# Recognition of YciE by a designed minibinder

The target is YciE, a bacterial ferritin-like metal-binding protein. Its site is largely helical, with leucine, valine and tyrosine side chains alongside polar and charged groups.

Target sequence: MRFQQIKDLLRYLEQVHQMLSRLYGRLEREADAERSRLLLAYLRGREDAAMGHLADYEQQVGSAVADTWLELGFAEDLIAGINRCELSSAMTTDEIVATATAFEEKLVSELSRLARECPTDNTTRVLDALATLEQQRLTRLVHGAHRLDDV

Starting binder, 90 residues: SSSREEIKKAIENANIMIALLDELKEKAKDEEIKDLIDELKEMAKEDPSESPLFSFLLYMIAQNIDFDDEEKKKELMAKIRAFFKKLSKQ

Binder helix 2 lies along the target from R125 to Q136. Helix 3 reaches both that stretch and the region around target H53 and Y57, while helix 4 meets target D56, Y57, Q60 and V61.

All structures and binding outcomes here come from computation, and none has been measured. Each mutant carries one binder substitution and is compared with the parent sequence, the best design up to that point.

## M43→E

In binder helix 2, M43 rests against target R125. Glutamate here is predicted to weaken binding greatly and is not kept. No reliable bound arrangement emerges. Although an acid might seem to suit arginine, the position may need nonpolar contact with the arginine's hydrocarbon stem.

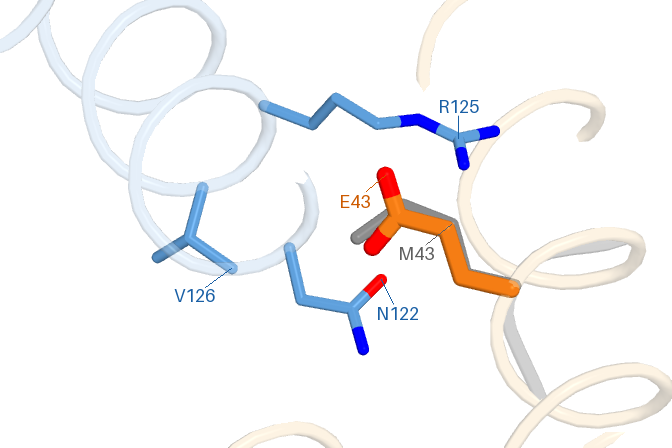
M43→E overlaid on the parent's pose near target N122, R125 and V126, with the old side chain gray, the new one orange and target residues blue. In every panel, a dashed line is a polar contact in that particular model; only those that persist from model to model count as bonds in the text.

## F54→Y

Binder F54, in helix 3, touches target N122. The tyrosine mutant underperforms severely in silico, so phenylalanine stays. The mutant cannot be placed on the target with confidence; possibly the added hydroxyl finds neither room nor a hydrogen-bonding partner.

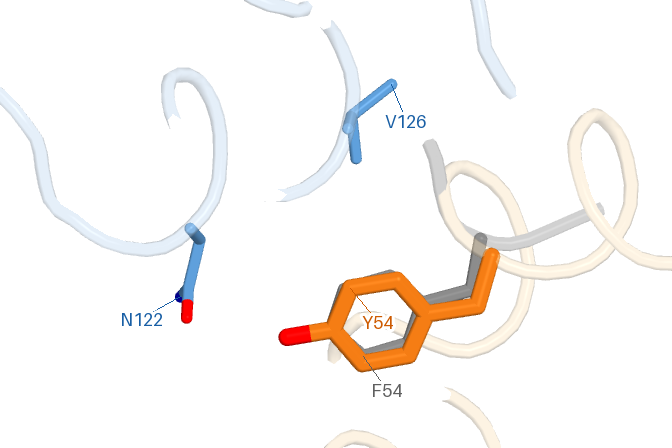
F54→Y beside target N122 and V126.

## D66→E

The binder's loop residue D66 has no persistent contact with the target. With glutamate, the mutant outperforms the parent sequence in silico and replaces it. E66 grazes target R140, while binder N64 loses its backbone hydrogen bond to that arginine. A longer acid may approach the positive charge more easily, but so faint a contact explains little.

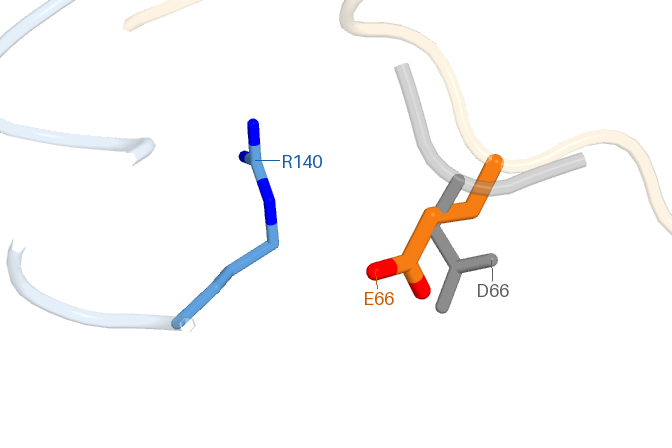
D66→E with target R140.

## E39→Y

E39, in binder helix 2, forms a salt bridge with target R125. Tyrosine is predicted to weaken binding sharply and is discarded. Its ring lies against R125, and binder L36 loses contact with target T132. Aromatic contact appears to be a poor exchange for the charge pair.

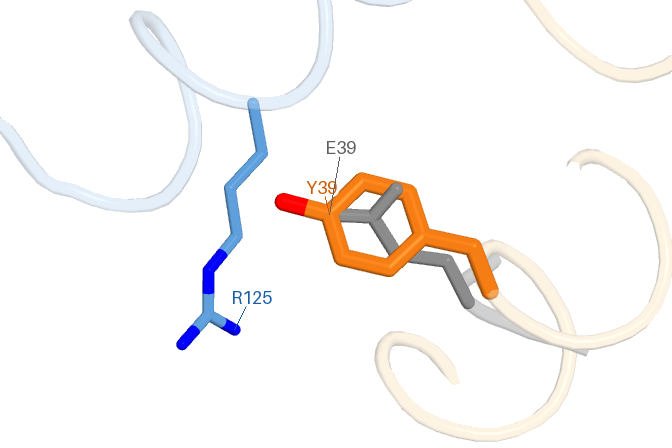
E39→Y next to target R125.

## Q63→V

Binder Q63, in helix 3, leans on target H53 and hydrogen-bonds to it. Valine is predicted to strengthen binding, and it joins E66 in the parent sequence. V63 still touches H53 without the hydrogen bond. A compact nonpolar group may cost less to desolvate and immobilize than a flexible amide.

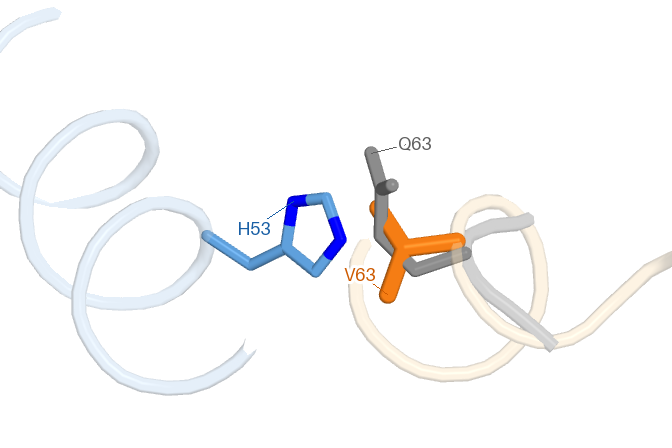
Q63→V beside target H53.

## M43→L

Leucine takes the place of binder M43, the helix 2 residue against target R125. The mutant underperforms in silico and is set aside, though the loss is smaller than with glutamate. L43 still meets R125, which suggests that nonpolar character helps but that methionine's unbranched chain fits better.

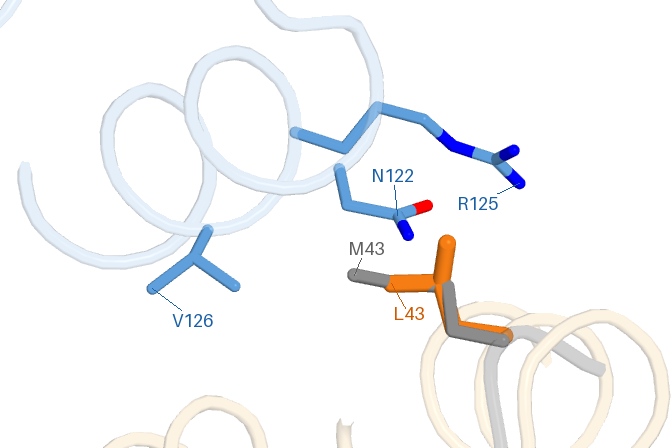
M43→L among target N122, R125 and V126.

## E32→L

In binder helix 2, E32 contacts target T132 and hydrogen-bonds to target Q136. Leucine leaves predicted binding about the same, and the parent sequence stands. L32 retains only the T132 contact, so the hydrogen bond may add little, or nonpolar contact may compensate for it.

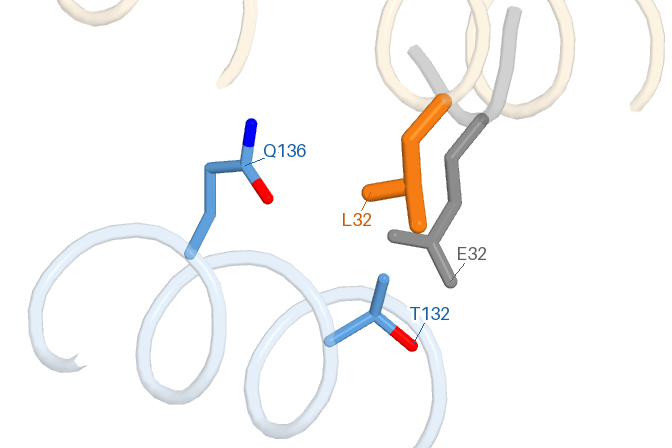
E32→L with target T132 and Q136.

## K85→R

Binder K85, in helix 4, only brushes target Q60. The arginine mutant roughly matches the parent sequence in silico and is not adopted. R85 gains a hydrogen bond to Q60, but competition from water may leave that bond with little net value.

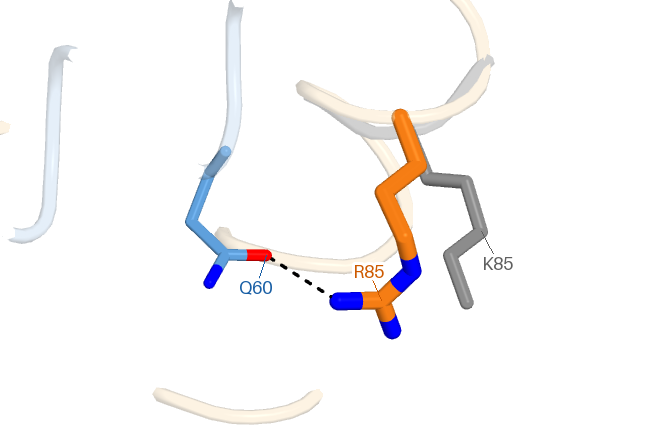
K85→R near target Q60.

## L36→P

From binder helix 2, L36 nestles against target A129, T132 and L133. Proline is predicted to weaken binding greatly, and leucine is retained. P36 merely skims target T132 and Q136. Binder E32 loses T132 and trades its hydrogen bond to Q136 for one involving backbone, while binder I61 replaces N64 against target L133. Proline probably distorts the helix as well as removing leucine's nonpolar bulk.

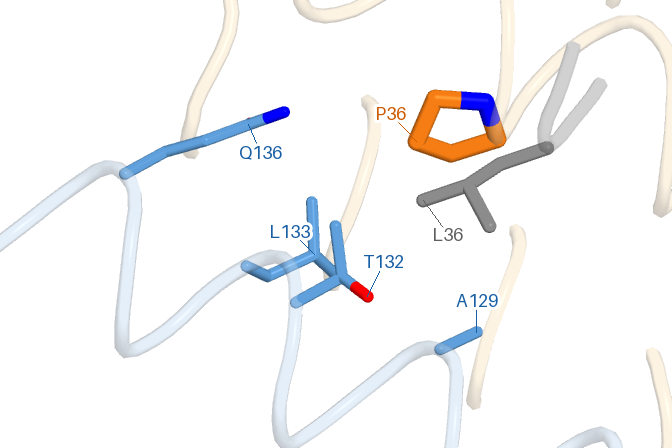
L36→P facing target A129, T132, L133 and Q136.

## E66→D

This substitution returns binder E66, the loop residue grazing target R140, to aspartate, now with V63 present. Predicted binding is essentially unchanged, and E66 remains. D66 again lacks a stable contact. The earlier advantage of glutamate is therefore uncertain, or depends on the rest of the sequence.

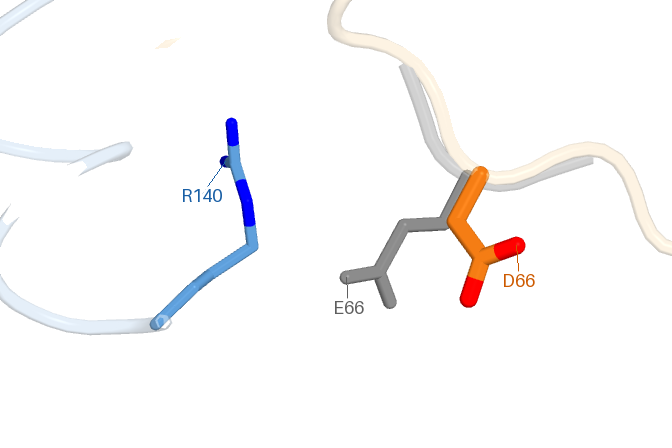
E66→D with target R140.

## M60→K

Binder M60, in helix 3, sits against target L130. In silico the lysine mutant underperforms by a wide margin and is dropped. Its placement on the target is unreliable, but a likely cause is the cost of burying a charge against a hydrophobic surface.

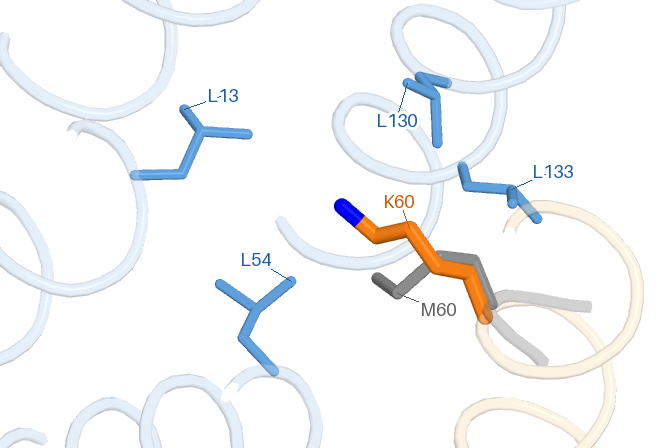
M60→K overlaid on the parent's pose, with target L13, L54, L130 and L133.

## M43→N

Asparagine replaces binder M43 at its helix 2 contact with target R125. The substitution is predicted to weaken binding severely, so methionine stays. N43 still touches R125, binder F56 gains contact with target V126, and binder E66 forms a salt bridge with target R140. However, binder E39 loses its salt bridge to R125, binder S55 its hydrogen bond to target Y57, and binder S88 its contact with target V61. Taken with glutamate and leucine, this suggests that the position needs a long, pliable, nonpolar chain.

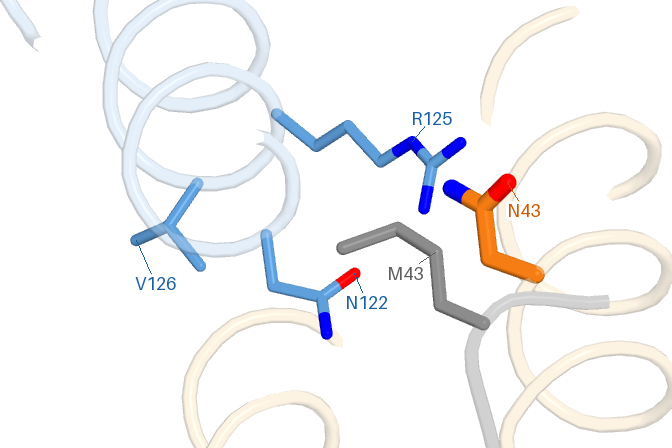
M43→N among target N122, R125 and V126.

## S55→Q

S55, in binder helix 3, hydrogen-bonds to target Y57. The glutamine mutant underperforms heavily in silico and is not carried forward. Q55 makes only glancing contact with target Y57 and V61, and binder E32 and S88 lose target T132 and V61, respectively. Target R140 gains a backbone hydrogen bond with binder N64 and a close salt bridge with binder E66, evidently too little to compensate. Glutamine may be too long for serine's bonding geometry and so shift the binder.

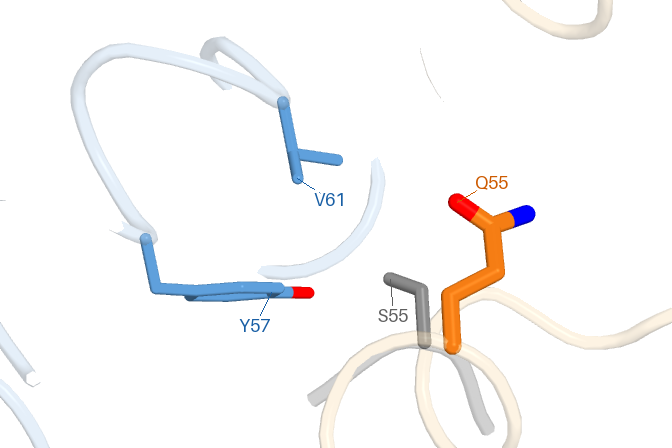
S55→Q beside target Y57 and V61.

## I61→R

Binder I61, in helix 3, scarcely reaches target L133. With arginine, binding is predicted to weaken greatly, and the parent sequence is kept. No dependable complex is obtained. A large charged group may disturb the nearby nonpolar interface or the binder's own fold.

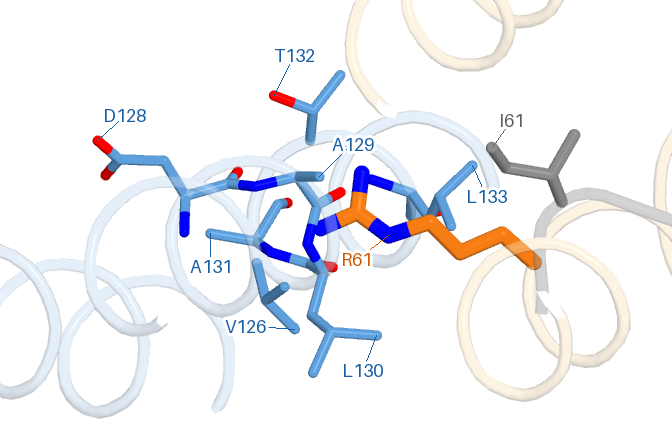
I61→R overlaid on the parent's pose near target V126, A129, L130 and L133.

## F54→L

In the current parent sequence, binder F54 of helix 3 contacts both target N122 and V126. The leucine mutant far underperforms in silico and is discarded. Its side chain loses N122 and only brushes V126. Hydrophobicity alone seems insufficient, and a flat ring may be needed to reach N122.

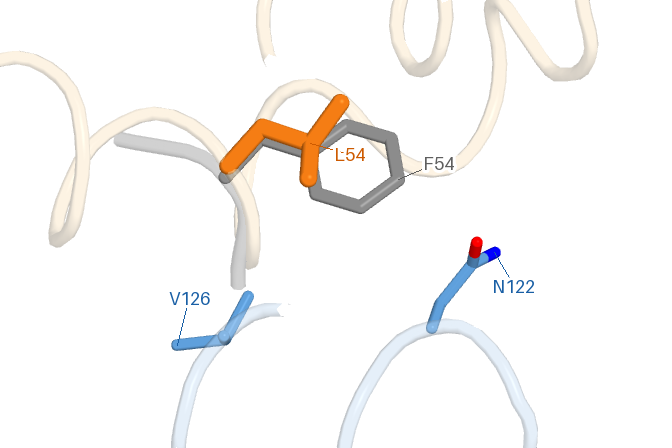
F54→L beside target N122 and V126.

## F54→H

Histidine replaces the same binder phenylalanine against target N122 and V126. This mutant is about level with the parent sequence in silico, and F54 remains. H54 touches N122 and hydrogen-bonds to it, but gives up V126. Binder E50 also comes against N122, while binder D47 loses its hydrogen bond there. Together, the substitutions at this position suggest a need for a flat ring no longer than phenylalanine's.

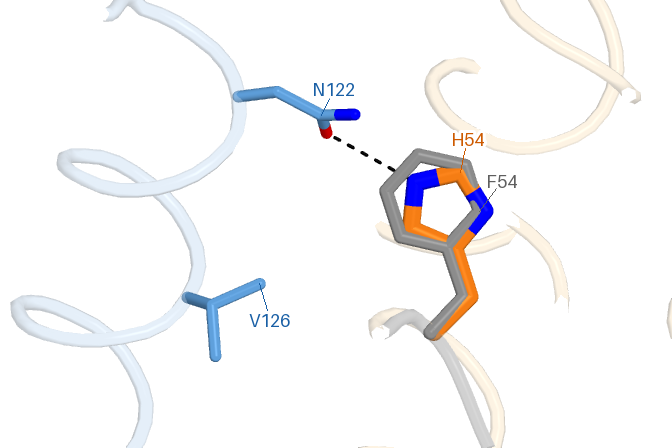
F54→H beside target N122 and V126.

## The resulting design: Q63→V and D66→E

The best design carries Q63→V and D66→E. It far outperforms the starting binder in silico, and its interface is predicted with confidence.

Final sequence: SSSREEIKKAIENANIMIALLDELKEKAKDEEIKDLIDELKEMAKEDPSESPLFSFLLYMIAVNIEFDDEEKKKELMAKIRAFFKKLSKQ

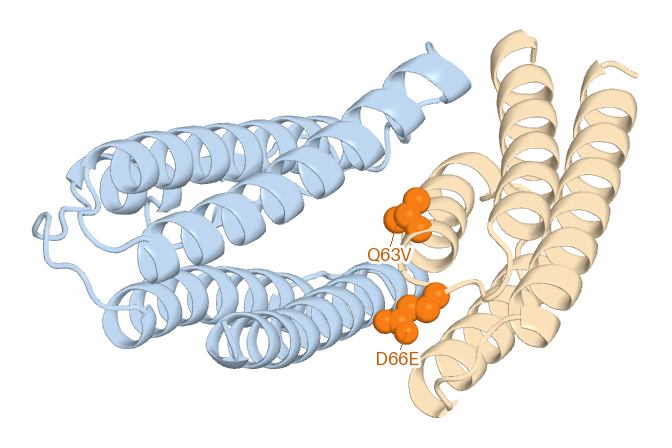
The final complex, with the target pale blue, the binder pale orange and the substituted side chains V63 and E66 as orange spheres.

## What YciE wants from a binder

The predictions favor a nonpolar center on binder helix 3. F56 contacts target L10, L54, Y57 and L130, binder L53 and L57 cover target V126, and binder Y59 meets target H53, D56 and Y57. On helix 4, R81 pairs with target D56, and F84 lies against target Y57, Q60 and V61. These positions are not varied, so their roles rest on modelled contacts alone.

Among the varied binder positions, the predictions favor methionine at 60 against target L130, a compact aromatic ring at 54 beside target N122, a small hydrogen-bonding residue at 55 for target Y57, and valine at 63 against target H53. On helix 2 they favor leucine at 36, with an acid at 39 and methionine at 43 sharing target R125. Positions 32 and 85 tolerate the substitutions tried, and the preference for glutamate at 66 is tentative.

The predictions disfavor positive charge at binder positions 60 and 61, polar residues or leucine at 43, proline at 36, tyrosine at 39, tyrosine or leucine at 54, and glutamine at 55. In these models, preserving the fit of the central side chains counts for more than adding polar bonds at the edges.